Researcher: A histidine sits in a loop at the binding site of our target, a DUF177 domain-containing protein.

The target sequence is: MIKIFTSRITYDGIIVEGEEPSEIFELDNERGLIAASPLKYKLKITPINGGYLATGSAEAIFELICDKCLAHFKERVKNSDICHLYENYHASELDLTEDIREDILILLPHRFMCSESCKGICFKCGTNLNIKQCSCHDTEKPDSVWNELNNLKI

The 76-residue minibinder starts as: QSMFSILKKIEKLLKELIEKSDSSKISAIEKFIKEYEELKKDLKEIMKNPGHGFSKKLFEKRMKKLEKKIEIALLQ

Predicted starting complex, target first:
Amino acid sequence: MIKIFTSRITYDGIIVEGEEPSEIFELDNERGLIAASPLKYKLKITPINGGYLATGSAEAIFELICDKCLAHFKERVKNSDICHLYENYHASELDLTEDIREDILILLPHRFMCSESCKGICFKCGTNLNIKQCSCHDTEKPDSVWNELNNLKI
Amino acid sequence: QSMFSILKKIEKLLKELIEKSDSSKISAIEKFIKEYEELKKDLKEIMKNPGHGFSKKLFEKRMKKLEKKIEIALLQ
Repeated sequence: MIKIFTSRITYDGIIVEGEEPSEIFELDNERGLIAASPLKYKLKITPINGGYLATGSAEAIFELICDKCLAHFKERVKNSDICHLYENYHASELDLTEDIREDILILLPHRFMCSESCKGICFKCGTNLNIKQCSCHDTEKPDSVWNELNNLKI
Repeated sequence: QSMFSILKKIEKLLKELIEKSDSSKISAIEKFIKEYEELKKDLKEIMKNPGHGFSKKLFEKRMKKLEKKIEIALLQ
């Protein structure tokens, strides 16, 4: 939980820095997210007219499953431009947990690729082509079937 | 509210910020432009071939967070 008593926030503001256990991310392995490091954060919270402004950075490391070859790999995610306005805020605690969690999760890539050059899995035998060459590739000529169809005049 | 309508509002707010700002906000504007261009690029790729990492909910939140950051900058 990333919470702060508002009584600690002076006119000049306060810096809050720490780590939260990876449970903060509420991960679901069904999305290809296997594990996460702790969420590291450094935030400055300043009073503004009727509320608070939170700015700063956070980061974590995620273990992901590649969309193409299904290998496990690690991805570092860092948000250096955190900015949240809490208007008309009168509670005794400011709870930043959901917003900081989302600031990291929104930067996860939409496709999980272990590398830009990932070769994926062989369609015929399921071999991870980044690790091992299989014999199935040697027989495919991309245009040979297409050329045969073009020569058939019906 | 569609993702395209959110993106259009971000563009409008960004144009307004550029028009109303002096040199003190140039760095922030450059960051917002970069973030906006990355959103457009990613949306195009998602429409073509989304992967396991795609969440419509999270992508919409990413767009909304940029919208709010520009709105905050307009208030200053």

How do they meet?

Modeller: Structures and outcomes here are all computed predictions, with no lab measurement behind them. That histidine, target His110, meets binder helix 2, the following loop and the start of helix 3. Helix 3 continues over the target's hydrophobic Leu105 and Ile106 and acidic Glu102 and Asp103, reaching a strand at Cys83 and Leu85. Each binder mutant is compared with the parent sequence, the best design so far.

Researcher: Does K61R/R62G make the binder less sticky?

Modeller: Yes, far less sticky, by prediction. In helix 3, Lys61 forms a salt bridge with target Glu102, and Arg62 rests against target Ile106. The mutant cannot be placed reliably. Glycine may destabilize the helix, but either mutation could be responsible.

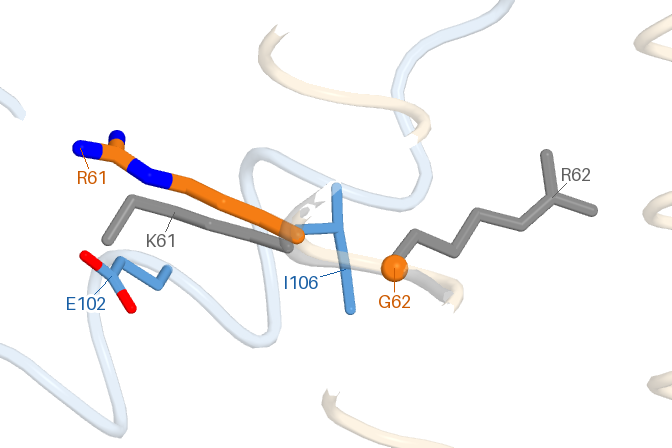
K61R/R62G is overlaid on the parent pose, with old side chains gray, new ones orange, and target Glu102 and Ile106 blue. Here and below, any dashes link polar atoms that lie close in one sampled model; the description keeps to bonds found in a majority of the models.

Researcher: Could G51S give a tighter hold?

Modeller: No, the predicted hold is looser. Loop residue Gly51 shares a backbone hydrogen bond with target His110. Serine only grazes that histidine, and binder residues 52 to 54 lose their backbone bonds to the target too.

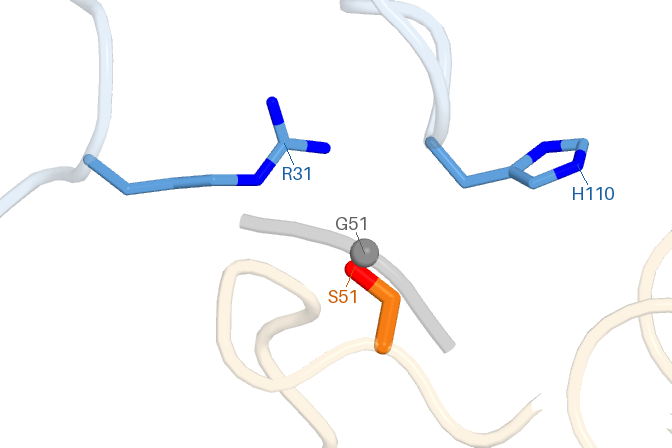
G51S is shown in the mutant's pose, near target Arg31 and His110.

Researcher: Can G51E/R62M out-bind the parent sequence?

Modeller: No, it is predicted to fall far short. It replaces residues that touch target His110 and Ile106, and no dependable arrangement emerges to show which change matters.

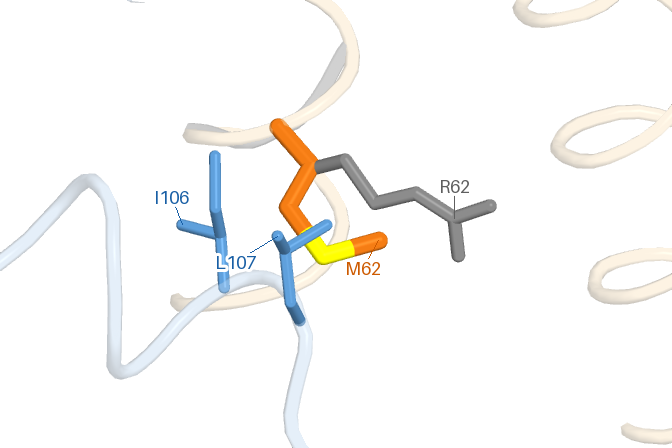
R62M is overlaid on the parent pose beside target Ile106 and Leu107.

Researcher: Would you keep G51M or drop it?

Modeller: Drop it; predicted binding suffers. Methionine lies against target His110 but lacks glycine's backbone bond. Binder Phe54 gains contacts, while binder Glu45 and His52 lose hydrogen bonds. Together with serine, this suggests the loop needs glycine's backbone freedom.

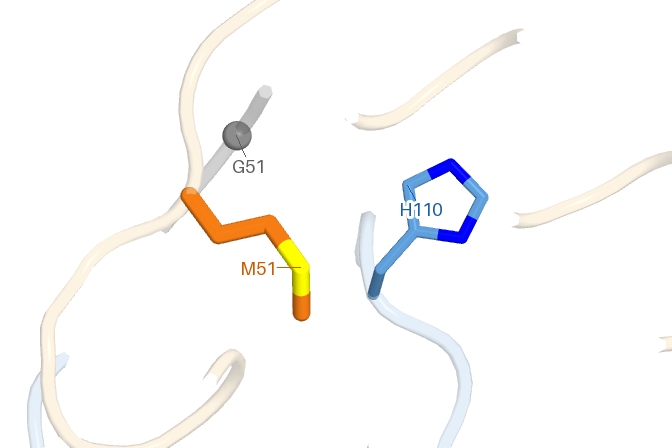
G51M is shown in the mutant's pose beside target His110.

Researcher: Would K69I tighten or loosen the grip?

Modeller: Loosen it greatly, the prediction says. Lys69 in helix 3 touches target Cys83, whereas the mutant has no trustworthy placement. A branched, nonpolar side chain may suit that strand poorly.

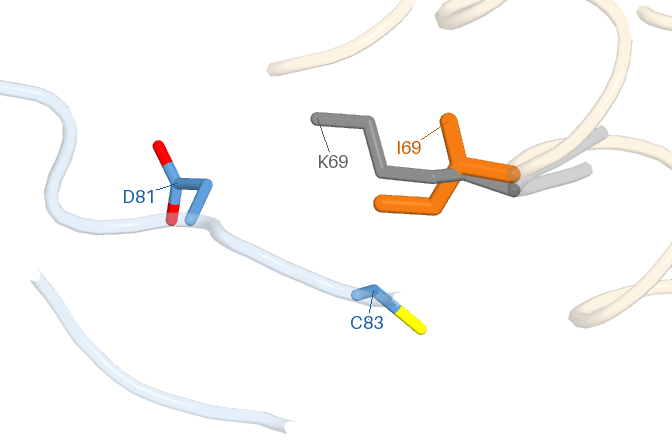
K69I appears with target Asp81 and Cys83.

Researcher: With K65N, does the binder become less sticky?

Modeller: No, it is modelled as about equally sticky. Lys65 in helix 3 forms salt bridges with target Glu102 and Asp103 and bonds to the backbone of target Asp99. Asparagine retains only the contact with target Ile106. Those polar links seem dispensable, perhaps because water competes for them. The parent sequence stays.

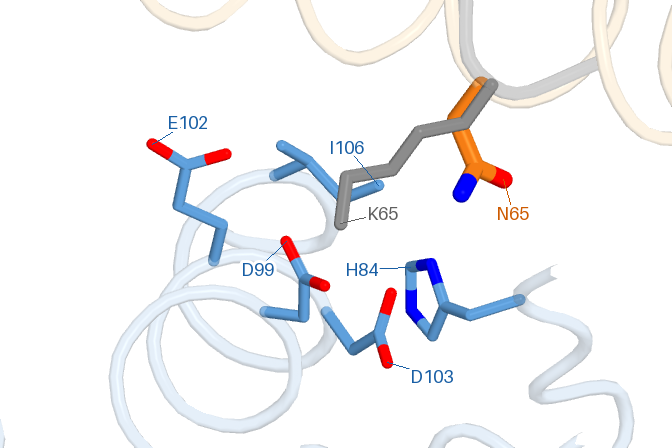
K65N appears with target Asp99, Glu102, Asp103 and Ile106.

Researcher: Could G53V/K65S hold more tightly?

Modeller: No, a much looser hold is expected. The parent's Gly53 bonds to the backbone of target His110 and Lys65 meets the acidic patch, but the mutant's position is uncertain. Since position 65 tolerates asparagine, I suspect valine strains the loop, though neither mutation is isolated.

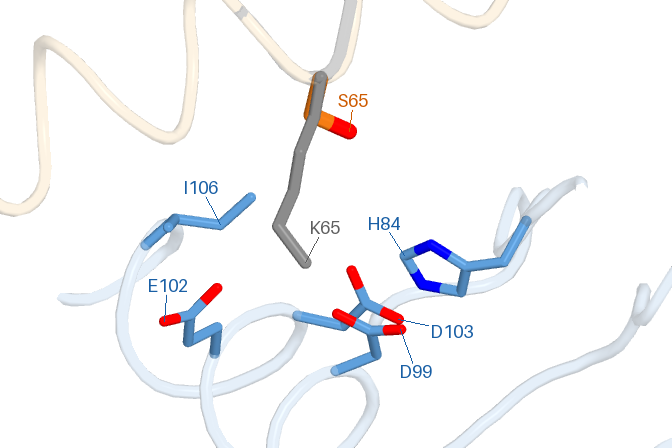
K65S is overlaid on the parent pose near target Asp99, Glu102, Asp103 and Ile106.

Researcher: Can N49M/S55R/L75K out-bind the parent sequence?

Modeller: Yes, in the prediction it can, and it becomes the parent sequence. The old residues make little target contact. Now Met49 in the loop leans on target His110. In helix 3, Arg55 pairs with target Asp67, bonds to the His110 backbone and lies against target Phe112, while Lys75 pairs with target Glu87.

The binder shifts, bringing Phe54 onto target Glu30 and Leu33 and giving up hydrogen bonds from Gly51 and His52. Longer reach and complementary charges plausibly help, but the credit belongs to the set.

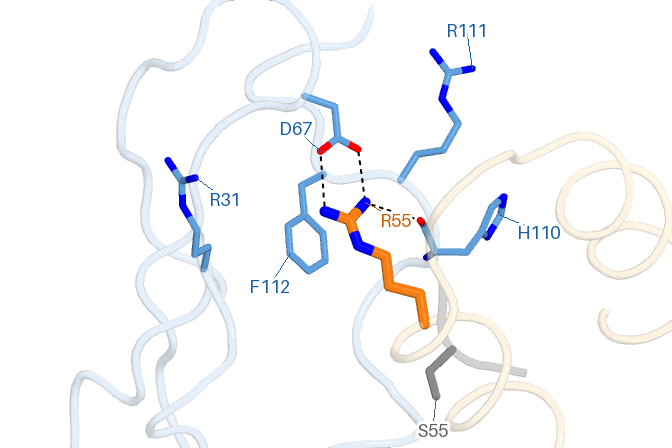
S55R appears with target Asp67, His110 and Phe112.

Researcher: Is K68R one to keep or drop?

Modeller: Keep it; computed binding improves. Lys68 in helix 3 has no lasting partner, whereas arginine forms a salt bridge with target Glu87, probably helped by its longer reach and broad charged tip.

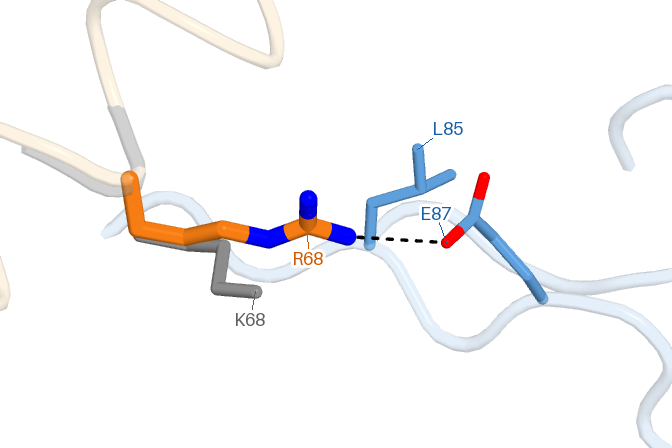
K68R appears with target Leu85 and Glu87.

Researcher: Would I46G/K61Y/K75H tighten or loosen the grip?

Modeller: Loosen it sharply, as modelled. Ile46 in helix 2 contacts target His110, and the lysines pair with target Glu102 and Glu87. A hydrophobic side chain and two positive charges go at once, leaving no credible complex and no single culprit.

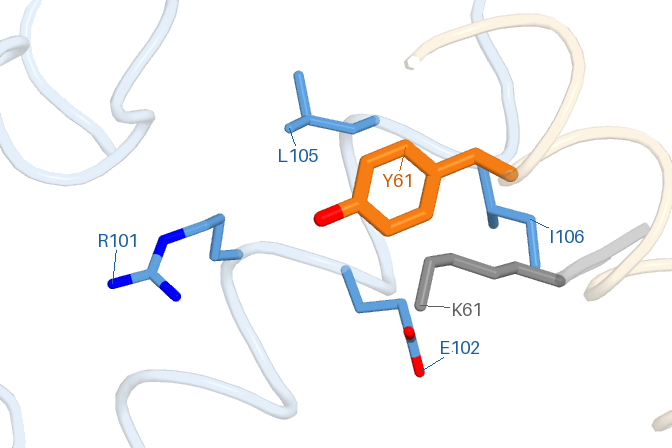
K61Y appears with target Arg101, Glu102, Leu105 and Ile106.

Researcher: Is L58Y/K75Q less sticky?

Modeller: Yes, it is predicted to be much less sticky. Leu58 in helix 3 sits against target Leu105, and tyrosine spreads onto Glu102 and Ile106 as well. Gln75 loses the bridge to target Glu87, and Lys65 its bond to target Asp99. Extra bulk, lost charge or both could explain it.

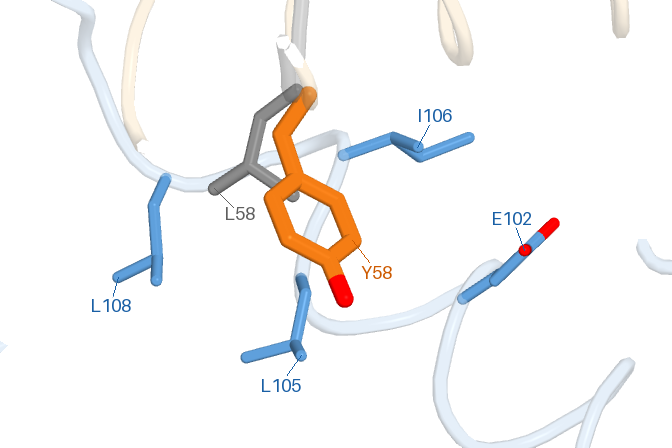
L58Y appears with target Glu102, Leu105, Ile106 and Leu108.

Researcher: Could E45D/R62E give a tighter hold?

Modeller: No, the computed hold is far looser. Position 45 in helix 2 trades target His110 for a salt bridge with Arg111. Position 62 leaves target Ile106 and bonds to His110 as the binder shifts, while Met49 loses that histidine and Lys69 loses a backbone bond with target Asp81. Reversing the charge at 62 may be unfavorable near the target's acidic helix.

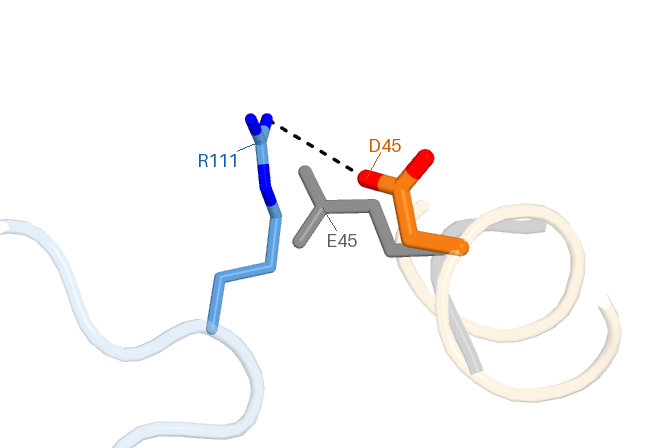
E45D is shown in the mutant's pose beside target Arg111.

Researcher: Can K31E out-bind the parent sequence?

Modeller: No, it is expected to fall short. Binder Lys31 in helix 2 pairs with target Asp81. Glutamate finds no stable partner, and that aspartate presumably repels it. Binder Lys65 and Lys69 also lose their bonds to the target backbone.

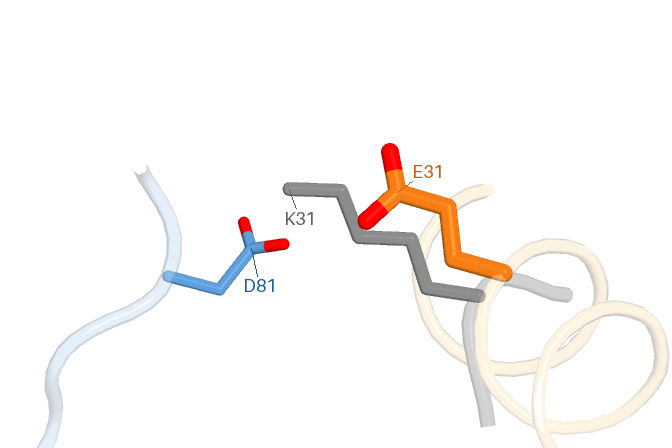
K31E appears with target Asp81.

Researcher: Would you keep or drop E11R?

Modeller: Drop it; modelled binding suffers. Position 11 is in helix 1, where neither side chain steadily touches the target. The contacts don't explain this result.

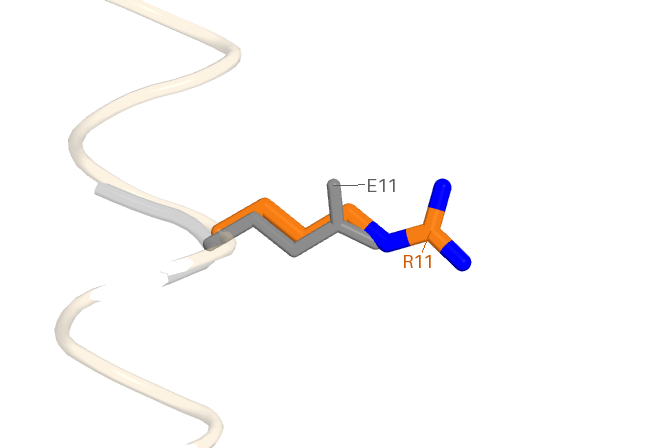
E11R is shown with no target residue close enough to draw.

Researcher: Would E45D alone tighten or loosen the grip?

Modeller: Tighten it, by prediction, so it joins the parent sequence. The shorter aspartate gives up packing against target His110 but keeps the hydrogen bond, and adds a salt bridge with target Arg111. This points to R62E as the harmful part of the earlier pair.

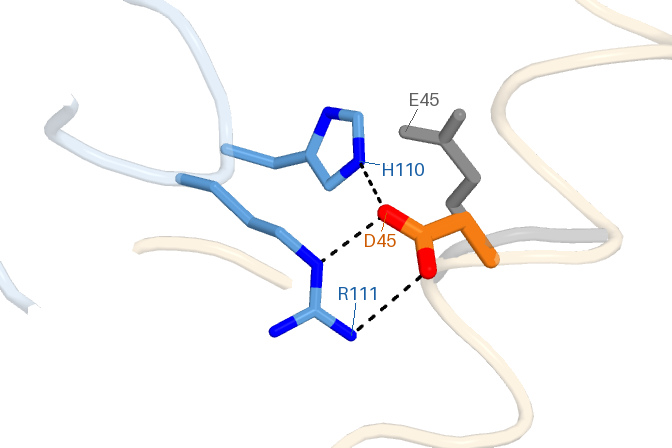
E45D appears with target His110 and Arg111.

Researcher: Does L58F leave the binder less sticky?

Modeller: Yes, far less sticky in the prediction. Phenylalanine keeps target Leu105 and reaches Leu108, but binder Lys65 loses its bond to target Asp99, and binder Ile72 leaves target Cys83. As with tyrosine, a ring may stop helix 3 from seating properly.

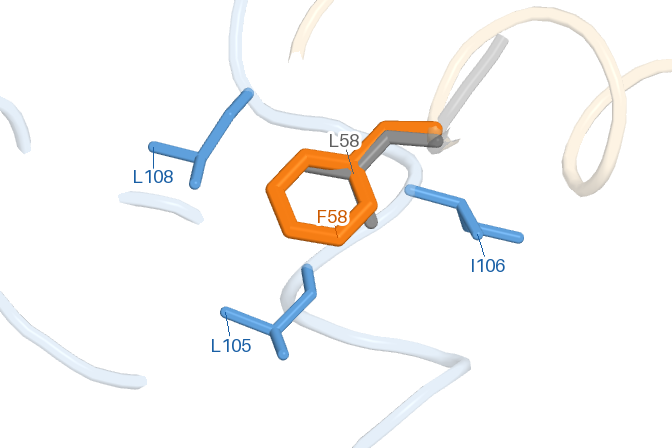
L58F appears with target Leu105, Ile106 and Leu108.

Researcher: Could K69H/Q76L tighten the hold?

Modeller: Yes, a tighter hold is predicted, and both carry forward. Lys69 bonds to the backbone of target Asp81, whereas His69 bonds to that of Cys83 and nestles against it. At the binder's end, Gln76 only brushes target Leu53, while leucine covers target Ile48 and Leu53, a natural hydrophobic match. These gains apparently outweigh contacts lost by binder Arg62 and Lys65.

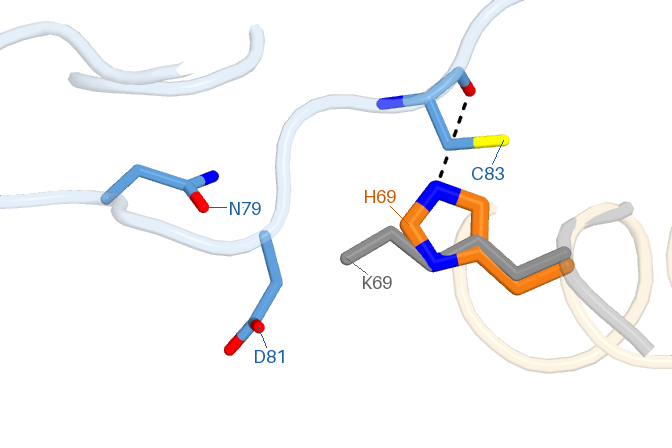
K69H appears with target Asn79, Asp81 and Cys83.

Researcher: Can K31R out-bind the parent sequence?

Modeller: No, the prediction is roughly a tie, so lysine stays. Arginine preserves the salt bridge with target Asp81 and adds some packing, suggesting that the positive charge is what counts.

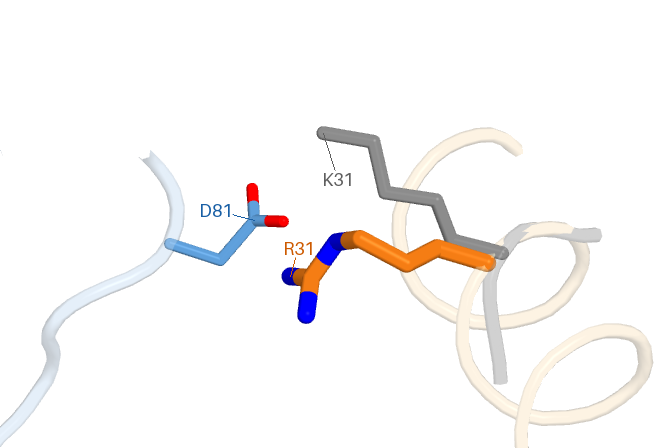
K31R appears with target Asp81.

Researcher: Would you keep F54W/H69K or drop it?

Modeller: Either way; expected binding hardly shifts, and the parent sequence stays. At the start of helix 3, Phe54 touches target Glu30 and Leu33, while tryptophan touches target Arg31, Leu33 and Phe112. Lys69 still meets target Cys83 but lacks histidine's hydrogen bond, and binder Lys65 regains contacts. Both mutations may be neutral, or they may cancel.

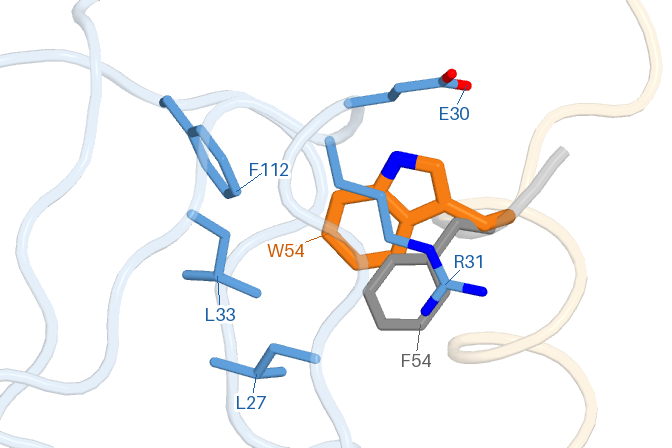
F54W appears with target Glu30, Arg31, Leu33 and Phe112.

Researcher: Which design comes out best overall?

Modeller: The one carrying E45D/N49M/S55R/K68R/K69H/L75K/Q76L. It is predicted to bind far better than the start, with a confidently modelled interface.

Its sequence is: QSMFSILKKIEKLLKELIEKSDSSKISAIEKFIKEYEELKKDLKDIMKMPGHGFRKKLFEKRMKKLERHIEIALKL

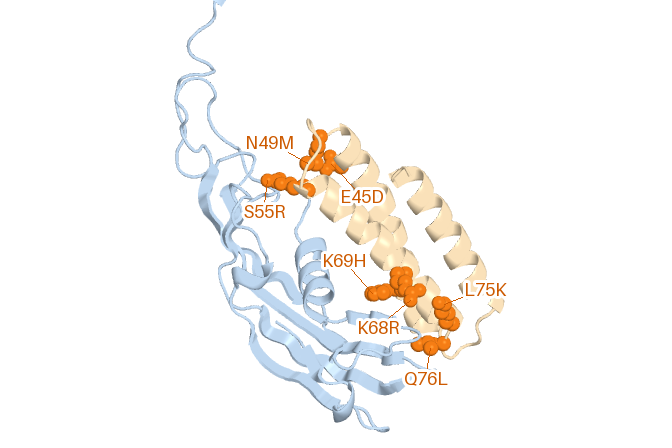
The final complex shows the target in pale blue and the binder in pale orange, with side chains that differ from the start as orange spheres.

Researcher: So what does this target want from a binder?

Modeller: The predictions favor surrounding target His110 with binder Asp42, Asp45, Ile46, Met49 and Arg55. The short acid at 45 also pairs with target Arg111, and the arginine at 55 with target Asp67.

Elsewhere they favor positive side chains facing the target's acids: binder position 31 for Asp81, 61 for Glu102, and 68, preferably arginine, with 75 for Glu87. Hydrophobic binder residues complete the fit, with an aromatic at 54 on target Leu33, Leu58 on target Leu105, Ile72 on target Cys83 and Leu85, and Leu76 on target Ile48 and Leu53. Several of these preferences rest only on contacts or grouped mutations. Binder position 69 suits histidine or lysine, and 65 tolerates asparagine.

In the binder, the predictions argue against aromatic rings at 58, glutamate at 31 or 62, isoleucine at 69 and, at least in the starting pose, replacing the loop glycines.